Researcher: The target is dihydrofolate reductase from Lachnospiraceae, with this sequence: MEAYFMARKVILYISVSLDGYIADQYGSVSQLVGKSEEYSGDYGYEEFISGTDTILMGMNTYRQITEELSPDTWPYPTLKSYVFTHKEMDDQRGIAFIQRRPEKFLAELKAQSGKHIWVCGGSNLANQLIAAGMIDEFHLHIMPVVLGGGIPLFDRAHPNLRLCIENVKETNGVIDITYSCS

The starting minibinder is: SSSEEEEEAQKRFARQQIRRMVNLRRNGKDDAAAHLQLQFMFAVANGVVSTKPVREVAQEMLKSDDYDEDDKEYIREILRLVDRLERRQRERQ

The two are predicted to dock like this:
């Protein structure tokens, strides 16, 4: 049974400052995206997406994308998108709005066959799913910046969480590190 | 002056990111380009880089022979996004 679950993983895939703050809150981490200004690659994004069929996000993230950042084009056309909200909303093409508890919905989703499931954020959704034991893998890009404040990736202690390094690489001054949960 | 140094730094940042987006699209990495675009627009929305240097860089790129017509149409879409964001920010004040 566990071998089948290893084929479909719930992955927290996110960028974080050296001092533990998520980059999407302040934008300054994205401005300092590595060592060389000549770097033109994707930090492995296309490879990650090719193994992924699902993205989970909160309603605030959805609104920011659709109202400000990318109002004309949904940026995840190859992924089934689930948006957690308390409001009743009509589903859209490829985007479903879920009023259920995220951990219960994700447990059902994980039991289905498929590719990996990307937990996009924000911090509240991520920490809720960590506390529920629903994250199989942490795939972090540690940006070479110290923000000194913002929204922390981890907003509480998770004393039962044990992490094992599965892979570490450096690209243009960014540390790409993968942890599995034991 | 420090104001001119900051503006030039913001132009370098904008030039680098837009060039990365164009290069990713040229190499068939459309999903990565869209993701980078989202990150870039987030930086603009939060004031990490001002709309003025972004607009100036994009306009310089549109006049350059280094970019073909497909590239320039994409750069125009970035300009439209920046213009829309600037209007939203003005309306909120």
């Amino acid at each position: 049974m566990e071998a089948y679950f290893m084929a479909r993983k719930v992955i927290l895939y996110i960028s974080v400052s050296l001092d533990g703050y998520i980059a999407d809150q302040y934008g300054s981490v994205s401005q300092l995206v590595g060592k060389s200004e000549e770097y033109s690659g994707d930090y492995g994004y296309e490879e990650f997406i090719s193994g992924t069929d699902t993205i989970l996000m909160g309603m605030n993230t959805y609104r920011q994308i659709t109202e400000e950042l990318s109002p004309d084009t949904w940026p995840y056309p190859t992924l089934k998108s689930y948006v957690f909200t308390h409001k009743e909303m009509d589903d859209q093409r490829g985007i479903a709005f879920i009023q259920r508890r995220p951990e219960k919905f994700l447990a059902e989703l994980k039991a289905q066959s498929g590719k990996h499931i990307w937990v996009c954020g924000g911090s509240n959704l991520a920490n809720q799913l960590i506390a529920a034991g629903m994250i199989d893998e942490f795939h972090l890009h540690i940006m070479p910046v110290v923000l000194g404040g913002g929204i922390p990736l981890f907003d509480r202690a998770h004393p039962n969480l044990r992490l094992c390094i599965e892979n570490v690489k450096e690209t243009n001054g960014v540390i790409d590190i993968t942890y599995s949960c034991s | 002056s420090s104001s001119e140094e900051e503006e030039e730094a913001q132009k370098r940042f904008a030039r680098q990111q837009i060039r990365r987006m164009v290069n990713l699209r040229r190499n068939g990495k459309d999903d990565a380009a869209a993701h980078l675009q989202l990150q870039f627009m987030f930086a603009v929305a939060n004031g990490v880089v001002s709309t003025k240097p972004v607009r100036e860089v994009a306009q310089e790129m549109l006049k350059s022979d280094d970019y073909d017509e497909d590239d320039k149409e994409y750069i125009r879409e970035i300009l439209r996004l920046v213009d829309r964001l600037e209007r939203r920010q003005r309306e909120r004040q």

Modeller: All structures and effects described here come from calculation, not from experiment.

Researcher: The first round is K29N. The binder's Lys29, in a loop, forms a salt bridge with the target's Asp42 and rests against its Glu46. What happens?

Modeller: The change is predicted to be tolerated, with no clear gain, so the parent sequence stays as it is. Asn29 keeps the contact with Glu46 but has no charge to pair with Asp42, which suggests that this salt bridge contributes little.

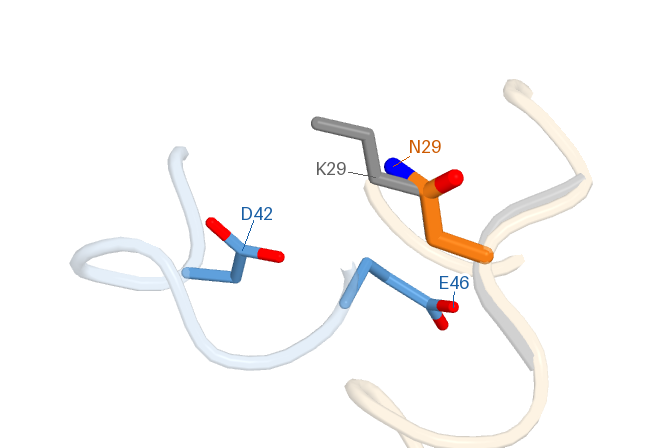
K29N beside the target's Asp42 and Glu46, with the old side chain in gray, the new one in orange and target residues in blue. Dashes in these pictures mark polar contacts in a single prediction; the text follows the consensus of the predictions, so the two can differ.

Researcher: What about V48I? Val48 sits in a binder loop against the target's Gly27.

Modeller: Predicted affinity is about the same, and valine stays. The longer isoleucine meets the target's Tyr26 instead, apparently trading one small contact for an equivalent one.

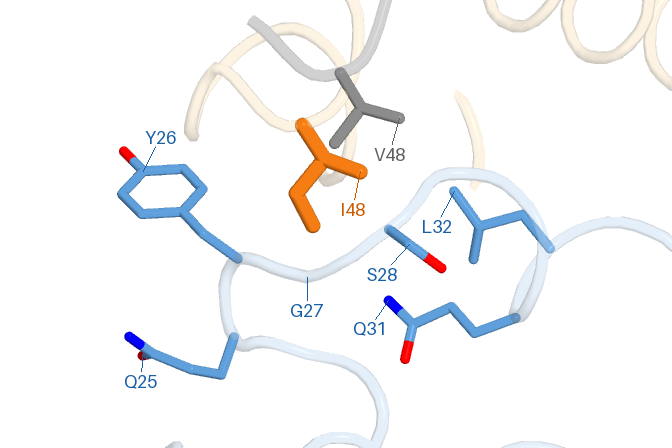
V48I with the target's Tyr26, Gly27 and nearby residues.

Researcher: N23Q lengthens a side chain in the binder's first helix, where Asn23 only grazes the target's Ser40.

Modeller: Computed binding hardly moves. Gln23 lies more fully against Ser40, and elsewhere the binder's Arg88 gains a salt bridge with the target's Glu67, but neither seems to add much. The change is not kept.

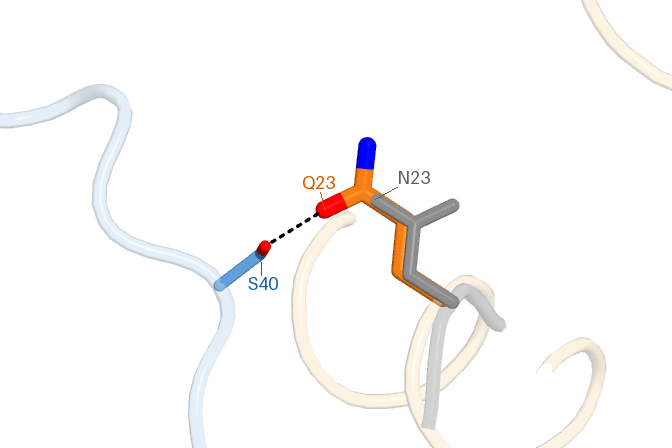
N23Q next to the target's Ser40.

Researcher: In the binder's fourth helix, Leu81 rests on the target's Pro71. How does L81I fare?

Modeller: Predicted affinity decreases, so leucine remains. Ile81 only skims the target's Glu68, Leu69 and Pro71. The binder's Arg88 also gives up its hydrogen bond to the Glu67 backbone and pairs with Glu68. Isoleucine branches closer to the backbone than leucine, and probably covers the proline ring less well.

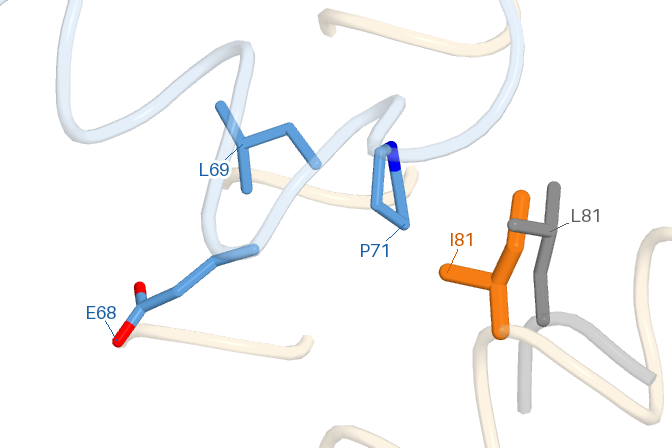
L81I with the target's Glu68, Leu69 and Pro71.

Researcher: Next is D30E, in the binder's second helix. Asp30 has only a faint contact with the target's Glu46.

Modeller: The calculation is indifferent, and the parent sequence is unchanged. Glu30 carries the same charge and stays just as peripheral to Glu46, so little differs at the interface.

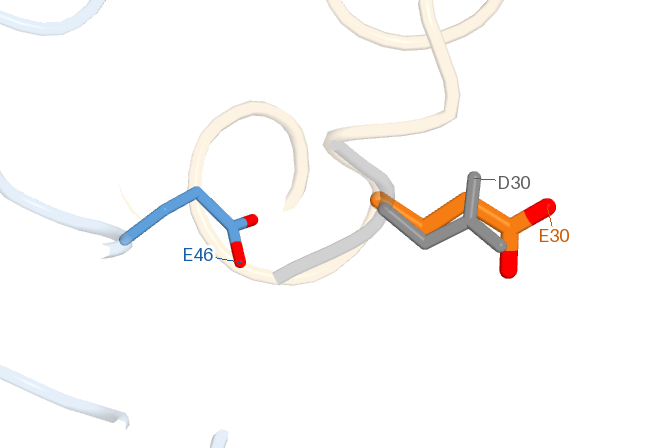
D30E near the target's Glu46.

Researcher: Further along that helix, His35 lies against the target's Tyr45 and Trp118. What does H35I do?

Modeller: It is predicted to be severely damaging and is dropped. The binder can no longer be placed reliably, so there are no new contacts to describe. A flat, polar ring plausibly fits among these aromatic side chains in a way that branched, nonpolar isoleucine cannot.

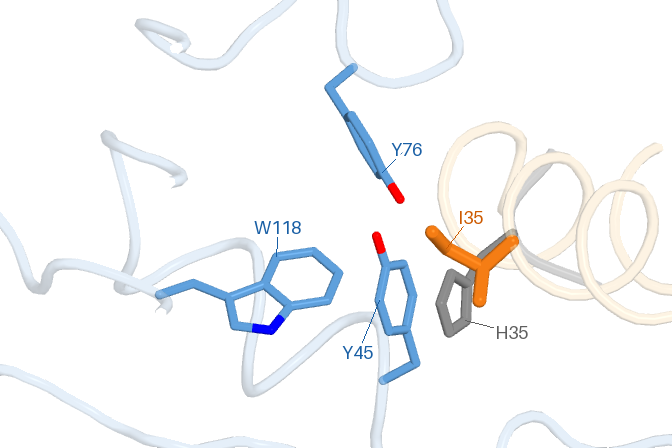
H35I with the target's Tyr45, Tyr76 and Trp118.

Researcher: Now R20M + N23R + F42L. The binder's Arg20 lies along the target's Tyr39, Ser40 and Tyr43 and hydrogen-bonds to the Gly41 backbone. Asn23 brushes Ser40, while Phe42 covers the target's Asp24 through Gly27, along with Gln64 and Leu69.

Modeller: Computed binding goes down sharply, and none of these is kept. Met20 retains only Tyr43, and Leu42 only Leu69. Arg23 sits against Ser40, hydrogen-bonds to the backbone of the target's Glu37 and Glu38, and forms a salt bridge with Glu38, yet the combination still loses. The missing arginine hydrogen bond at position 20 may matter, but the effects cannot be separated.

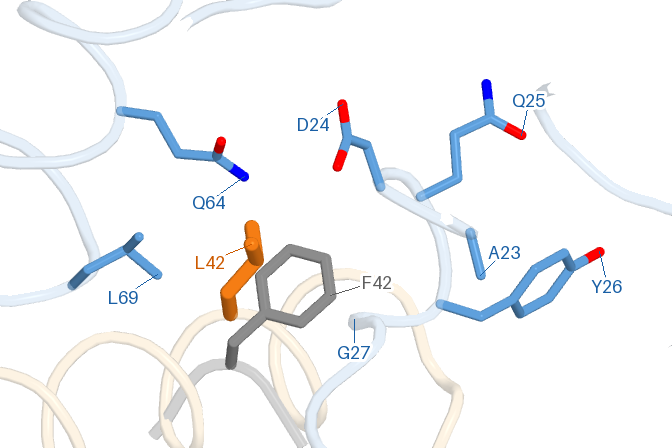
F42L with the target's Asp24, Gln25, Tyr26, Gly27, Gln64 and Leu69.

Researcher: And R20A + L38F + R84L? Arg20 has the contacts just described. Leu38, in the binder's second helix, touches the target's Ile65, Leu69 and Pro75. Arg84, in the fourth, leans on the target's Pro71 and forms a salt bridge with Asp72.

Modeller: This set is strongly disfavored by the calculation and is discarded. No dependable arrangement of the complex emerges. Removing the arginines sacrifices polar contacts with an acidic target, and phenylalanine may crowd position 38, but any of the changes could be responsible.

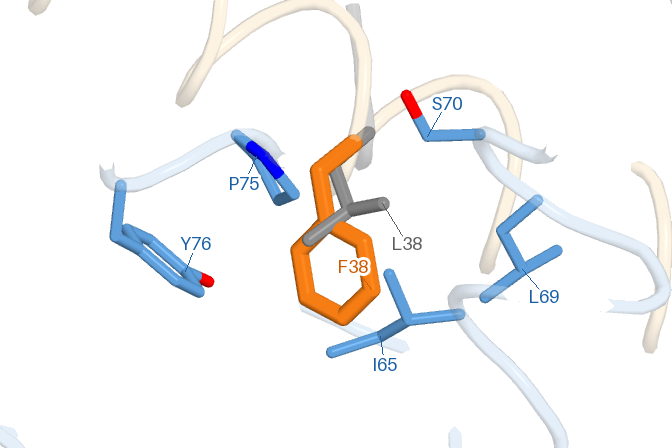
L38F with the target's Ile65, Leu69, Pro75 and Tyr76.

Researcher: K29H returns to the binder lysine that pairs with the target's Asp42 and touches Glu46.

Modeller: Predicted affinity is essentially unchanged, and lysine stays. His29 keeps only the Glu46 contact. The binder's Asp31 also loses a backbone hydrogen bond to Glu46, and its Ala32 loses touch with the target's Tyr45. As with asparagine, the salt bridge looks dispensable.

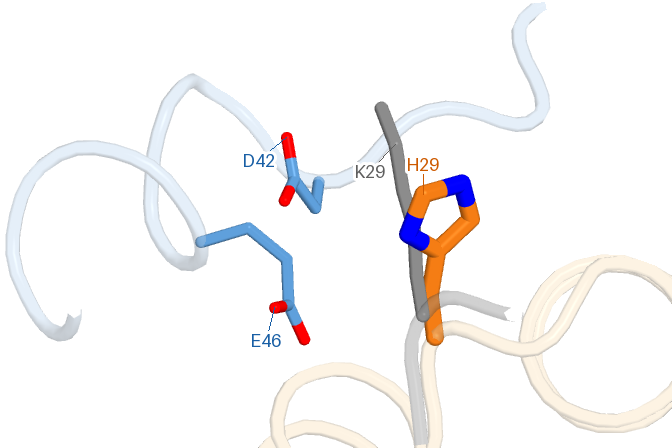
K29H beside the target's Asp42 and Glu46.

Researcher: Take Q16N + L38F + R88K. Gln16, in the binder's first helix, touches the target's Glu37 and hydrogen-bonds to its backbone. Arg88, in the fourth, does the same with Glu67. Leu38 sits against Ile65, Leu69 and Pro75.

Modeller: Together they are expected to reduce affinity greatly, so the parent sequence stands. Asn16 and Lys88 both preserve the backbone hydrogen bonds, though Lys88 otherwise lies less closely against Glu67. Phe38 touches Ile65 and Leu69 but loses Pro75. Phenylalanine here has now appeared in two heavily penalized sets, which makes its bulk a suspect without establishing it as the cause.

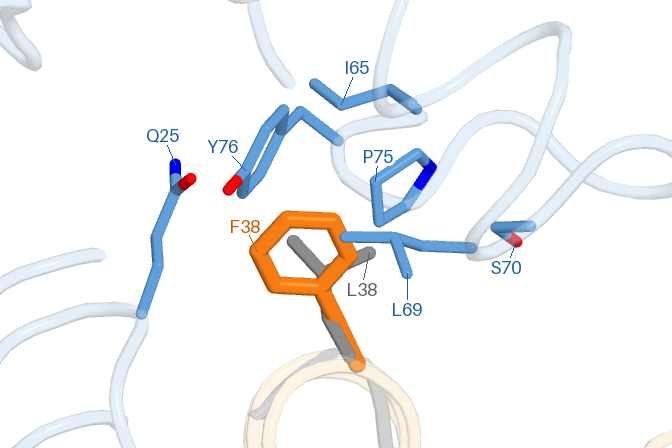
L38F with the target's Gln25, Ile65, Leu69 and Pro75.

Researcher: What about L38V alone, at that same patch of Ile65, Leu69 and Pro75?

Modeller: Computed binding goes up, and this becomes the parent sequence. Val38 lets go of Ile65 but keeps Leu69 and Pro75. The binder's His35 gains contact with the target's Tyr76, while Arg88 exchanges its backbone hydrogen bond for a salt bridge with Glu67 and also touches Glu68. A more compact hydrophobic side chain may let the second helix settle better against the target.

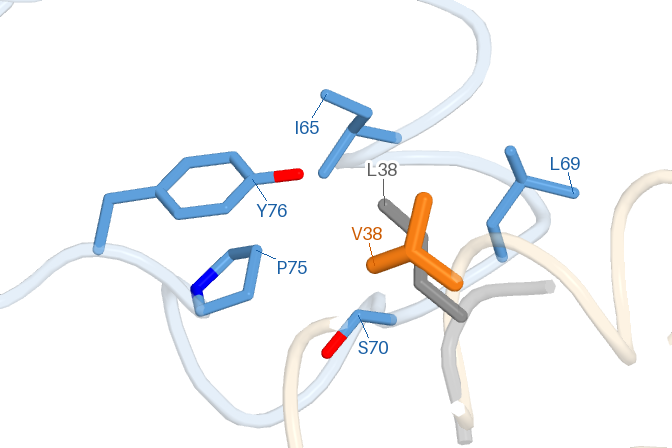
L38V with the target's Ile65, Leu69, Pro75 and Tyr76.

Researcher: V38A then shortens the valine that touches the target's Leu69 and Pro75.

Modeller: The calculation disfavors it, and valine is retained. Ala38 scarcely reaches either residue, and the binder's Phe13 loses contact with the target's Leu32. A lone methyl group is probably too small to fill this hydrophobic spot.

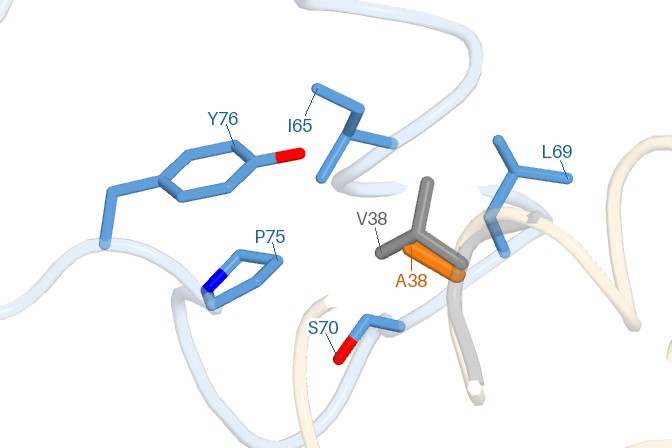
V38A with the target's Leu69, Pro75 and nearby residues.

Researcher: Consider N23T + H35W + N46W. In the current parent sequence, Asn23 touches the target's Ser40. His35 sits among Tyr45, Tyr76 and Trp118, with a hydrogen bond to Tyr76. The binder's Asn46, in the second helix, lightly contacts the target's Asp24, Tyr26 and Gln64.

Modeller: Predicted affinity decreases steeply, and the set is rejected. The modelled position of the binder becomes too uncertain to read contacts from. The tryptophans may be too large for their sites. Trouble at position 35 would agree with the isoleucine result, although this round does not isolate it.

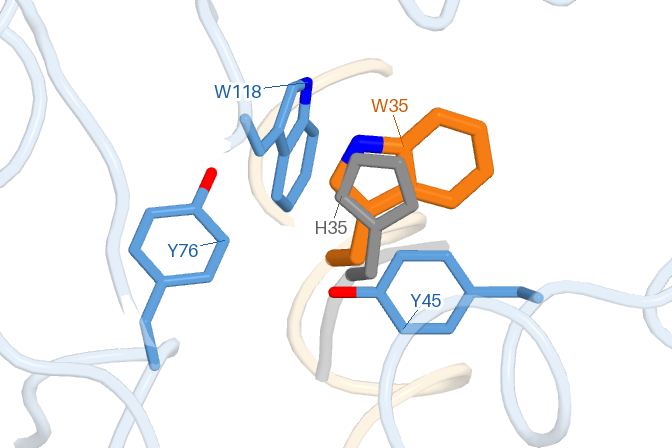
H35W with the target's Tyr45, Tyr76 and Trp118.

Researcher: How about F13Y + F42M + L85I? Phe13, in the binder's first helix, now touches the target's Val29, Leu32 and Val33. Phe42 meets Gln64 and Leu69, and Leu85, in the fourth helix, rests against Glu68.

Modeller: The combination is predicted to be advantageous, and all three changes enter the parent sequence. Tyr13 lies along the target's Ser30, Gln31 and Leu32, Met42 touches Asp24 and Leu69, and Ile85 only brushes Glu68. The binder's Arg19 gains a salt bridge with the target's Glu38, and its Gln37 a hydrogen bond to the Leu69 backbone. Meanwhile the binder's Val38 loses Leu69, and its Arg84 loses the Asp72 salt bridge. Tyrosine's hydroxyl may suit the more polar neighbors, and flexible methionine may ease the fit, but no single change can be credited.

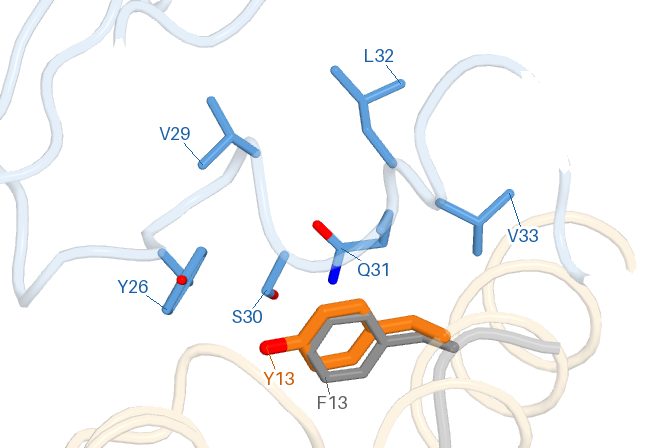
F13Y with the target's Val29, Ser30, Gln31, Leu32 and Val33.

Researcher: M42A trims the binder methionine that touches the target's Asp24 and Leu69.

Modeller: It is predicted to be tolerated without improving anything, so methionine stays. Ala42 still reaches Leu69, though not Asp24. A large side chain seems unnecessary here, at least in this parent sequence. That also cautions against blaming the earlier R20M + N23R + F42L result on the smaller residue at 42.

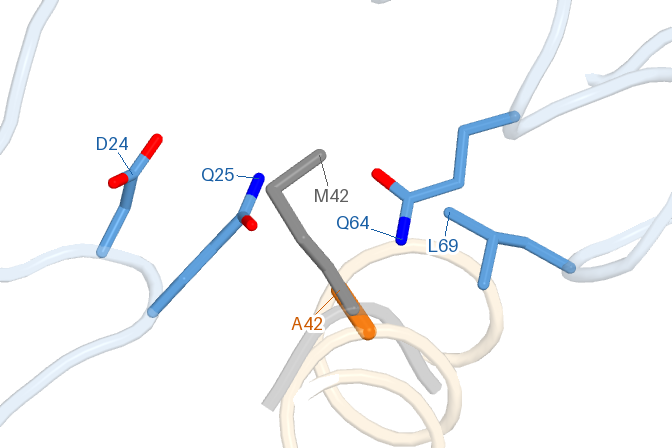
M42A with the target's Asp24, Gln25, Gln64 and Leu69.

Researcher: And A32M? Ala32, in the binder's second helix, sits against the target's Asp42, Tyr45 and Glu46, and its backbone hydrogen-bonds to Glu46.

Modeller: Computed binding goes down, and alanine is kept. Met32 still touches Tyr45 and Glu46 but loses Asp42 and the hydrogen bond. Some contacts appear elsewhere, including a salt bridge from the binder's Lys29 to Glu46. However, the binder's Gln16 parts from the target's Val33, and its Arg19 from Glu38. The longer side chain probably pushes the binder out of a close fit.

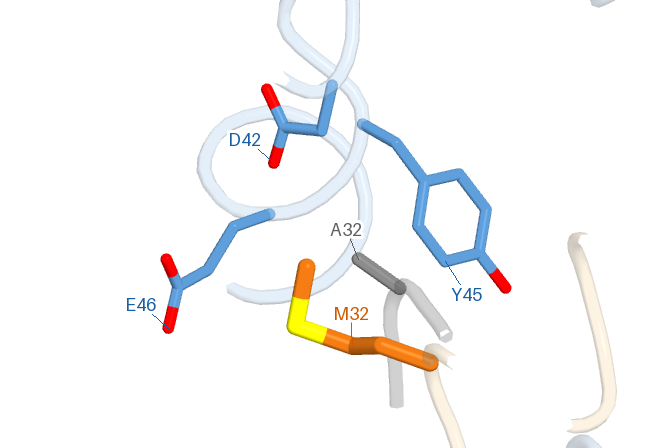
A32M with the target's Asp42, Tyr45 and Glu46.

Researcher: Which design comes out best overall?

Modeller: The one carrying F13Y + L38V + F42M + L85I. Its predicted affinity exceeds that of the starting design, and its interface is modelled with confidence. Its sequence is: SSSEEEEEAQKRYARQQIRRMVNLRRNGKDDAAAHLQVQFMMAVANGVVSTKPVREVAQEMLKSDDYDEDDKEYIREILRLVDRIERRQRERQ

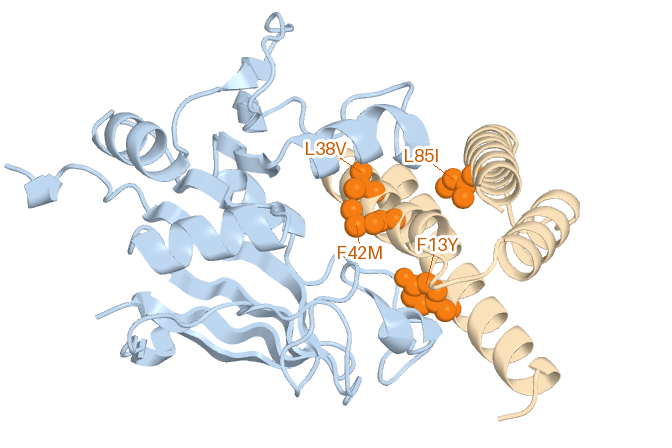
The whole final complex, with the target in pale blue, the binder in pale orange and side chains that differ from the start as orange spheres.

Researcher: So what does this target want from a binder?

Modeller: The predictions favor a closely fitting second helix, with small alanine at binder position 32, histidine at 35 among the target's Tyr45, Tyr76 and Trp118, and compact valine at 38 against Pro75. In the fourth helix, leucine at 81 is preferred to isoleucine for covering Pro71.

In the best model, the binder's Gln16 and Arg20 hydrogen-bond to the backbone of the target's loop from Val33 to Gly41, while Arg19 and Arg88 pair with the target's Glu38 and Glu68. These look worth preserving, though none was changed alone. Tyr13, Met42 and Ile85 are favored only as a set. Binder positions 23, 29, 30, 42 and 48 accept the single changes tried, and gaining or losing a salt bridge does not by itself decide the outcome.

The calculations argue against methionine at 32, isoleucine at 35 and shrinking 38 to alanine. More tentatively, since the evidence comes from combined changes, they discourage replacing Arg20 or putting large aromatic side chains at 35, 38 or 46.